A tyrosine on a surface loop, right beside a cysteine, is the landmark of this site on glutathione peroxidase from Pseudomonadota. Facing it is a 64-residue minibinder, two helices joined by a long loop.

Target: MLKKILVLLITLCTTQAVMSAECPKVLNARLNNLNGDSIDFCDYQGKVILAVNTASYCGNTPQYEALETLFQKYSEKDFVVIGFPANNFGNQEPGSNEDIQDFCQLNYGVSFTMIEKTDVVGPKSNPIFAELQAMTGDSPSWNFHKYLISRDGTHAFSFSSSMNPMNAKLVKQLEQLLQ

Starting binder: QKPLTQAEALHALQREFLEANGYSNGGESDEDDPNGPSRMSREVDERYAKLMQAFWELQKKLRQ

A model of the two together, with the target as the first chain:
């Protein structure tokens, strides 16, 4: 009797351990930030993510201010902004990781996570942007394209490069995802 | 009168460029309204990019 109870308890423990949460495909990647630290995107599960491809020398670059405002406003509600510097549009991000970091911090006070420069379109696209395009049917057409990603990584929403991050349509969608 | 910080100088240059080219500050547009104001043309954006890159390169040299 005692051995059968012990075996049953061990079996229950092992089945619970095997049933760990699965990382959604859109978050199943590791990329480096601008300092070279590894970022495991699976760690963002449970947070609403605003993913944005960025550039330092773009007419849309003033949107950094609104991105920081949005991040600060909702940061305590499991919300993050993640910037993805890219040189794919107009060659407007030619600098090193250090130059990109200095630019956005010194000029716009950016405090949210910035990823090292990657491609965000084409065959060399980073895996997160490749999956976001597959999920939404939309790829970036210019710098500062935006995606909102649901807490469980199963839904994504696309917003054009010209839309300000504080636009009411984006903020309404963000607030719905944060509920 | 205090001198402008680097960020203030960049933002002032940005504002002057946008106003000279007929754009509102912040570059906001409503994508759902195709007749909405304030979308920077690619030509104007390319001129902006060159200006801002030149400004930033100068600022990096002066920071020493």
């Amino acid at each position: 009797m005692l051995k059968k109870i012990l075996v049953l308890l061990i079996t229950l423990c092992t089945t619970q351990a095997v049933m760990s949460a699965e990382c959604p495909k859109v978050l199943n990647a590791r990329l480096n930030n601008l300092n070279g630290d590894s970022i495991d995107f699976c760690d963002y599960q449970g947070k609403v993510i605003l993913a944005v491809n960025t550039a330092s020398y773009c007419g849309n670059t003033p949107q950094y201010e609104a991105l920081e405002t949005l991040f600060q406003k909702y940061s305590e509600k499991d919300f993050v902004v993640i910037g993805f510097p890219a040189n794919n549009f107009g060659n407007q991000e030619p600098g090193s990781n250090e130059d990109i970091q200095d630019f956005c911090q010194l000029n716009y006070g950016v405090s949210f996570t910035m990823i090292e420069k990657t491609d965000v379109v084409g065959p060399k696209s980073n895996p997160i942007f490749a999956e976001l395009q597959a999920m939404t049917g939309d790829s970036p057409s210019w710098n500062f394209h935006k995606y909102l990603i649901s807490r469980d990584g199963t839904h994504a929403f696309s917003f054009s490069s010209s839309m300000n991050p504080m636009n009411a349509k984006l903020v309404k969608q963000l607030e719905q995802l944060l509920q | 009168q205090k001198p402008l910080t680097q960020a203030e100088a960049l933002h002032a240059l940005q504002r002057e460029f946008l106003e000279a080219n007929g754009y509102s500050n912040g570059g906001e547009s409503d994508e759902d309204d195709p007749n909405g104001p304030s979308r920077m043309s690619r030509e104007v954006d390319e001129r902006y990019a060159k200006l801002m890159q030149a400004f930033w390169e100068l600022q990096k040299k002066l920071r020493q």

Every structure and binding change here comes from a model's predictions, with nothing measured at the bench. Each variant mutates the baseline, meaning the best binder so far.

## Gly36Ser and Glu57Arg

Q: What follows from Gly36Ser in the loop with Glu57Arg in the second helix?

A: The variant comes out ahead in the prediction and becomes the baseline. The binder's Glu57 sits near the target's Asp99, so arginine plausibly relieves a repulsion. Neither new residue makes a lasting contact, and their contributions cannot be separated.

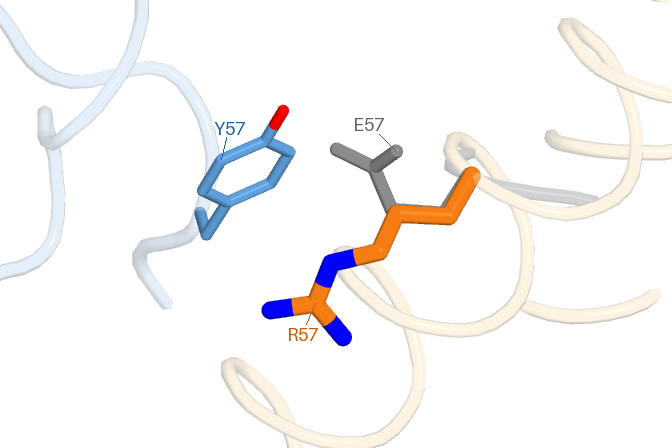
Glu57Arg near target Tyr57, with the old side chain gray, the new one orange and the target blue. Each close-up shows one of several predicted models, with close polar atoms joined by dashes; the text follows the consensus of the predictions, so the two can differ.

## Glu28His and Gln53Arg

Q: How about Glu28His in the loop and Gln53Arg in the second helix?

A: The pair is predicted to be neutral, and the baseline stands. Position 28 trades a glancing contact with target Asn164 for packing against Ala66. Arg53 keeps glutamine's contact with target Tyr57 and also reaches Pro94, to no evident advantage.

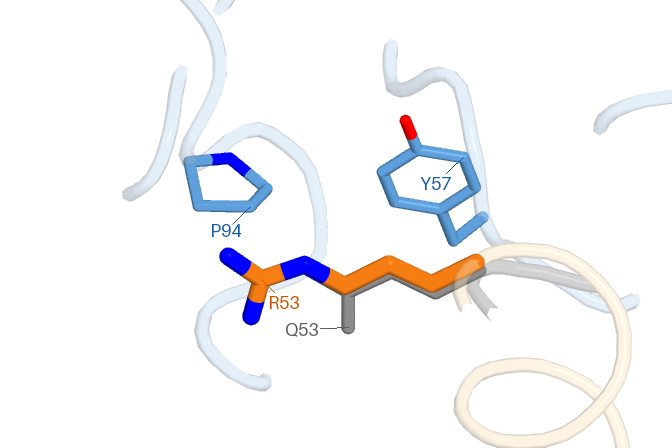
Gln53Arg with target Tyr57 and Pro94.

## Asp45Met and Met52Trp

Q: What do two larger side chains, Asp45Met and Met52Trp, do in the second helix?

A: They are computed to be strongly unfavorable and are dropped. The binder's Asp45 hydrogen-bonds to the target's Gln92 and Gly59 backbone, while Met52 grazes target Tyr57. The model cannot place the variant reliably, so lost bonds and crowding are only possible explanations.

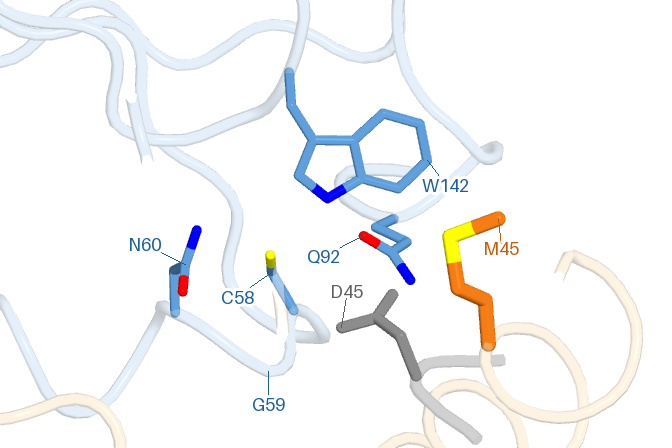
Asp45Met among target Cys58, Gly59, Asn60, Gln92 and Trp142.

## Leu10Ala and Lys60Asp

Q: Suppose each helix takes one mutation, Leu10Ala and Lys60Asp?

A: By the model, this variant is far less likely to bind, and it is set aside. In the baseline, Leu10 rests against target Phe103 and Asn107, and Lys60 forms a salt bridge with target Asp99. Reduced packing or reversed charge could be responsible, but no dependable arrangement emerges for the variant.

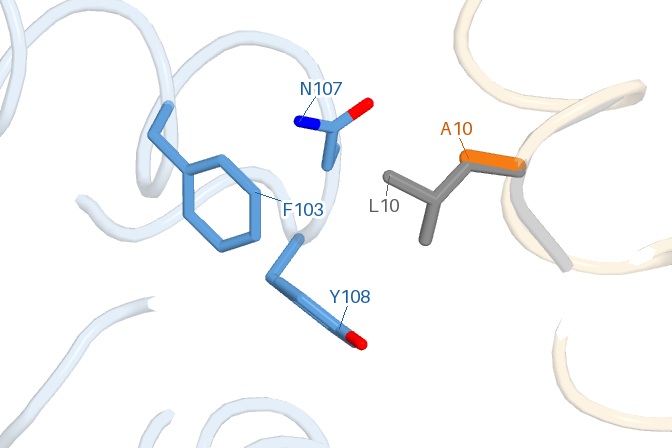
Leu10Ala, overlaid on the baseline's pose, with target Phe103, Asn107 and Tyr108.

## Gln6Thr and Trp56His

Q: How does Gln6Thr in the first helix fare with Trp56His in the second?

A: The predicted effect is positive, and both mutations carry forward. Trp56 lies against the target's Tyr57, Asp102, Phe103 and Leu106 and hydrogen-bonds to its Asp99. The smaller histidine still packs there but hydrogen-bonds to Tyr57 and Asp102, which may suit this partly aromatic, partly acidic patch. Thr6, like glutamine before it, only brushes the target, though it could share the credit.

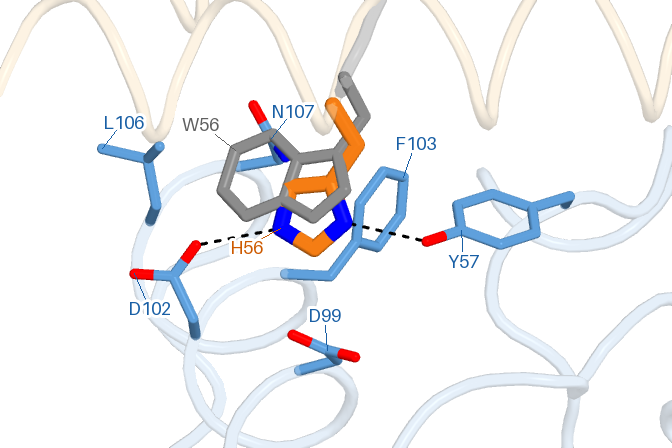
Trp56His with target Tyr57, Asp99, Asp102 and Phe103.

## Asp45Ala

Q: What does Asp45Ala do alone in the second helix?

A: It is predicted to be beneficial and joins the baseline. Aspartate hydrogen-bonds to target Gln92, whereas alanine bonds to it through the backbone and nestles against both Gln92 and Trp142. The binder's Gln14, Leu18 and Asn25 also gain contacts. A small, uncharged residue probably allows a closer fit.

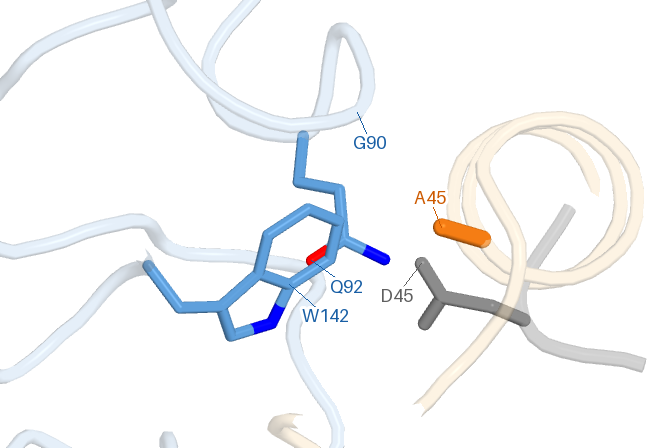
Asp45Ala with target Gly90, Gln92 and Trp142.

## Glu31Met

Q: And if the loop gives up a charge through Glu31Met?

A: The variant falls far behind in the prediction and is not kept. Glu31 forms a salt bridge with the target's Lys169, packs against its Met163 and pairs backbones with its Ser162. Methionine merely skims target Ser160 and Ser162, and the binder's Asn25 and Gly26 lose contacts too. The charge pair seems to anchor the loop.

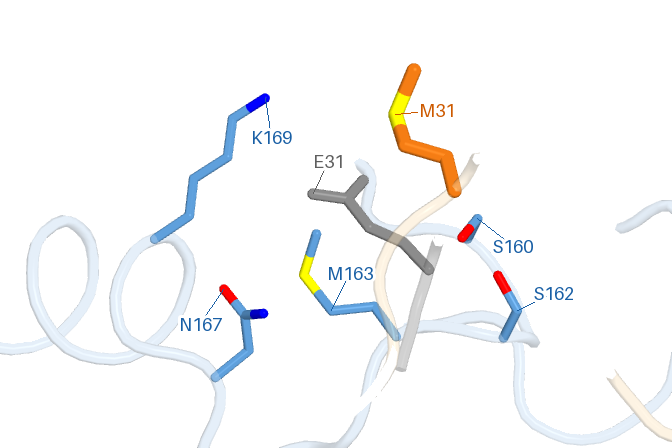
Glu31Met with target Ser162, Met163 and Lys169.

## Leu18Asn and Glu46Leu

Q: What comes of Leu18Asn in the first helix and Glu46Leu in the second?

A: The predicted effect is strongly negative, so neither stays. Asn18 loses leucine's packing against target Gly59. Leu46 still meets target Gly90 but cannot make glutamate's hydrogen bond to Asn91. Either loss could matter.

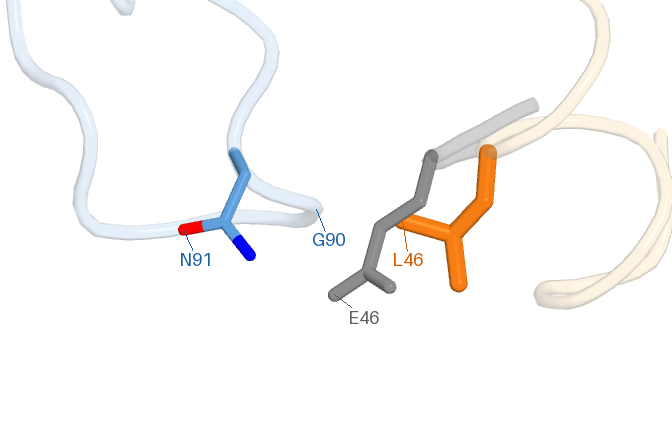
Glu46Leu beside target Gly90 and Asn91.

## Ser38Ala and His56Trp

Q: What if Ser38Ala in the loop accompanies a return to tryptophan, His56Trp?

A: The combination is computed to be unfavorable, and the baseline holds. Ser38 hydrogen-bonds to the target's Asn60, Ser161 and Ser162 backbone, while alanine retains only the packing against Trp142. Trp56 lacks histidine's bonds to target Tyr57 and Asp102, so both positions give up polar contacts.

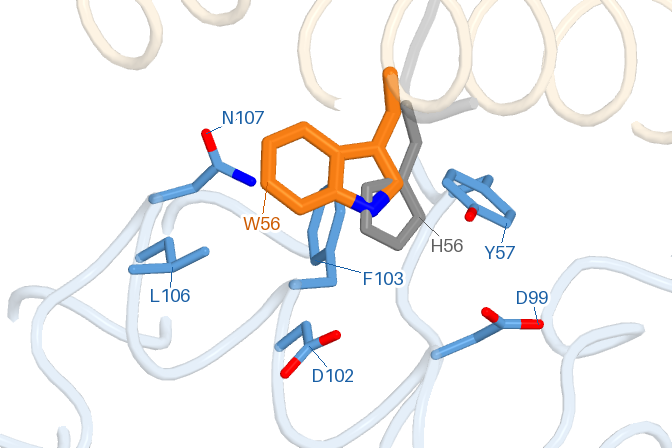
His56Trp with target Tyr57, Asp102, Phe103 and Leu106.

## Asp30Pro

Q: How does the loop respond to Asp30Pro?

A: The model rates this variant less likely to bind, and it is dropped. Asp30 hydrogen-bonds to the target's Asn167 and Asn164 backbone, whereas proline just grazes Ser162. Lost bonds, a constrained backbone or both may explain the result.

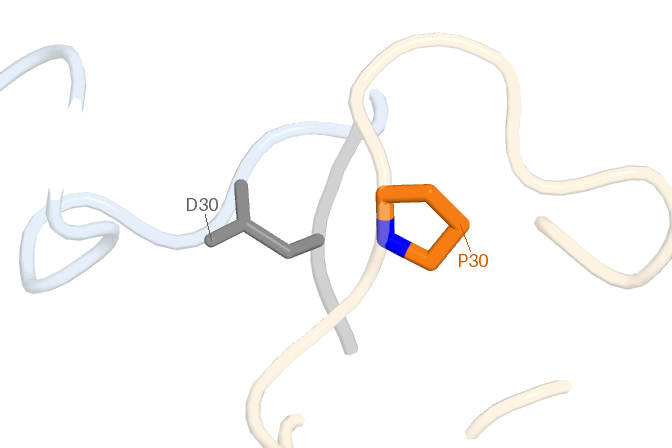
Asp30Pro, with the old binder overlaid on the new pose and no target residue near enough to draw.

## Ser29Pro and Ser38Gly

Q: What happens when two loop serines change, Ser29Pro and Ser38Gly?

A: The pair is predicted to be deleterious and is left out. Position 29 hardly meets the target in either form, but Gly38 loses all of serine's contacts. The binder's Asn25 and Glu28 find new partners, apparently without making up the difference.

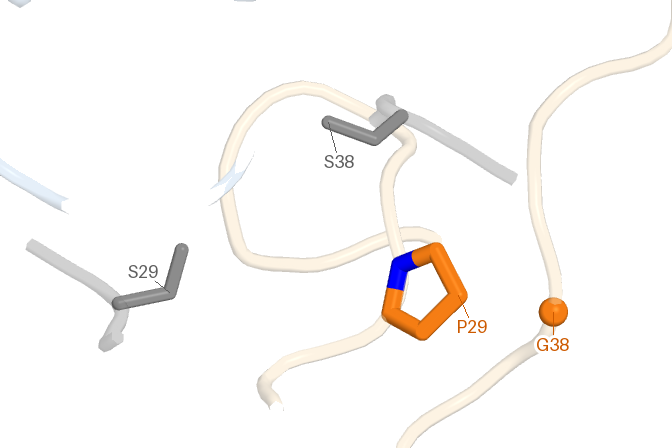
Ser38Gly and Ser29Pro, with the old binder overlaid on the new pose and no target residue within drawing range.

## Ser29Pro and His56Phe

Q: How does Ser29Pro fare alongside His56Phe instead?

A: This variant comes out far behind in the prediction, leaving the baseline unchanged. Pro29 again makes only slight contact. Phenylalanine occupies histidine's patch but cannot hydrogen-bond to target Tyr57 or Asp102, and the binder's Leu18 and Gly26 lose contacts. A ring alone may be insufficient, though proline could also disturb the loop.

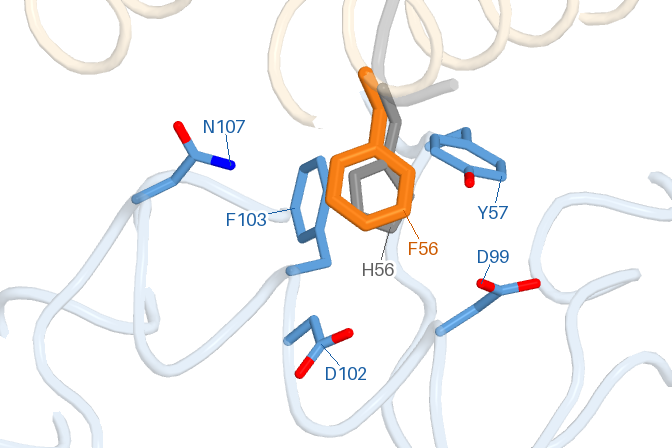
His56Phe with target Tyr57, Asp99, Asp102 and Phe103.

## Gln53Arg

Q: What does Gln53Arg do by itself?

A: The prediction is essentially unchanged, so glutamine stays. Arginine again adds target Pro94 to the existing contact with Tyr57. Touching more of the target need not improve predicted binding.

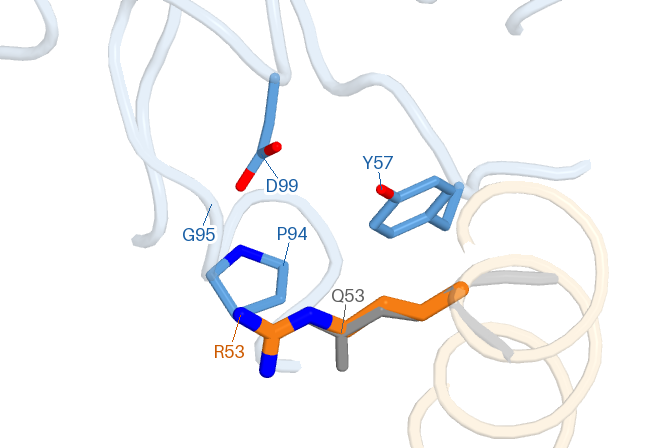
Gln53Arg with target Tyr57, Pro94, Gly95 and Asp99.

## Lys60Asp

Q: And the charge reversal Lys60Asp, on its own?

A: It is predicted to be neutral and is not adopted. A salt bridge to target Asp99 gives way to like charges near Asp99 and Asp102, so the contacts do not explain the tolerance. This points to Leu10Ala as the costly half of the earlier pair, although the baseline has since changed.

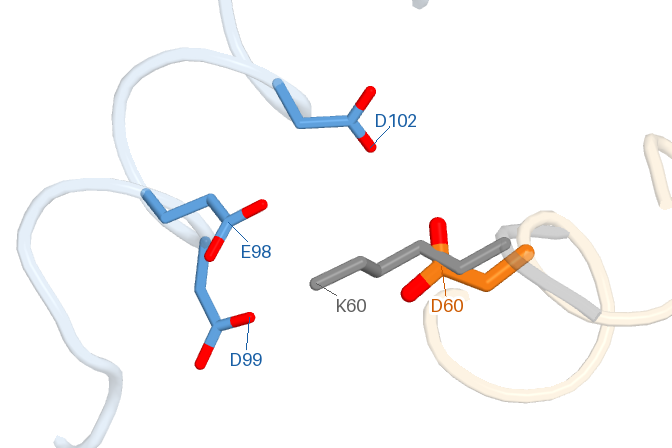
Lys60Asp near target Glu98, Asp99 and Asp102.

## Ala49Ser and His56Trp

Q: Where do Ala49Ser and His56Trp, both in the second helix, leave the design?

A: They are computed to be highly unfavorable, and neither is retained. Ser49 keeps alanine's contact with target Gln92 and adds a hydrogen bond to the Asn91 backbone, but the binder's Glu46 loses its own bond to Asn91. Tryptophan again forfeits histidine's hydrogen bonds and reaches target Leu106 and Asn107, possibly displacing the binder's Gln59, which loses both.

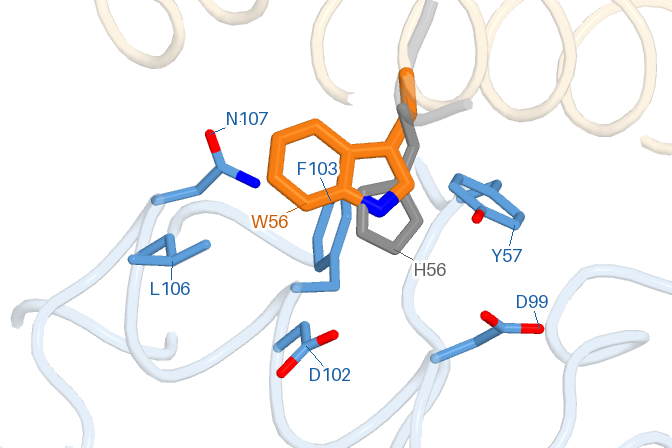
His56Trp with target Tyr57, Asp102, Leu106 and Asn107.

## Gln59Ile

Q: What is the effect of Gln59Ile, toward the end of the second helix?

A: The predicted effect is negative, so glutamine remains. Gln59 leans on target Leu106 and hydrogen-bonds to Asn107, while isoleucine holds no consistent contact. Glutamine's reach and polar tip probably both help.

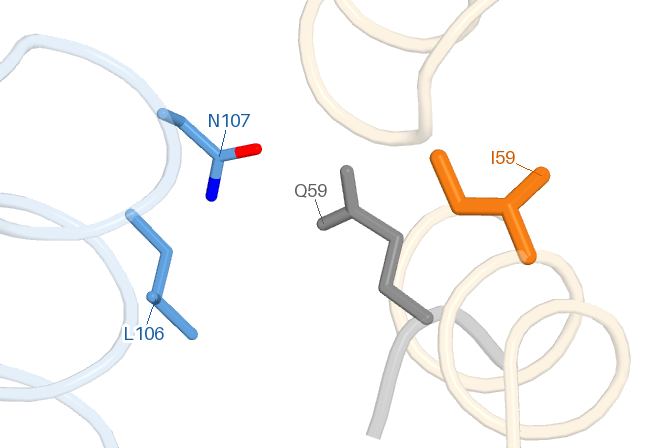
Gln59Ile with target Leu106 and Asn107.

## What the predictions favor

The best design is the Asp45Ala variant, which also carries Gln6Thr, Gly36Ser, Trp56His and Glu57Arg. It comes out far ahead of the start in the prediction.

Final binder: QKPLTTAEALHALQREFLEANGYSNGGESDEDDPNSPSRMSREVAERYAKLMQAFHRLQKKLRQ

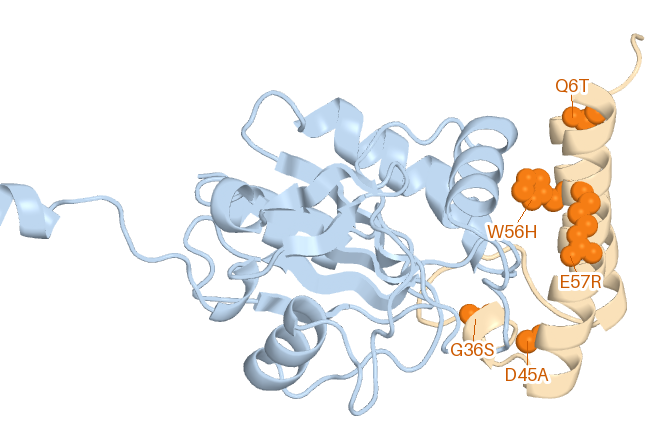
The final complex, with the target pale blue, the binder pale orange and side chains that differ from the start as orange spheres.

On the binder's second helix, the predictions favor a small, uncharged residue at 45 against target Gln92 and Trp142, and glutamine at 59 beside target Asn107. They also appear to favor histidine at 56, bonding to target Tyr57 and Asp102, although that position never changes alone. Binder positions 53 and 60 tolerate the replacements tried.

In the loop, they favor acidic residues at 30 and 31, facing target Asn167 and Lys169, and probably a serine hydroxyl at 38. Paired mutations more tentatively support leucines at binder positions 10 and 18, a hydrogen-bonding side chain at 46 and no negative charge at 57. By the model, the things to avoid are stripping the loop of its polar anchors and, less certainly, adding hydrophobic bulk at 45, 52 or 56.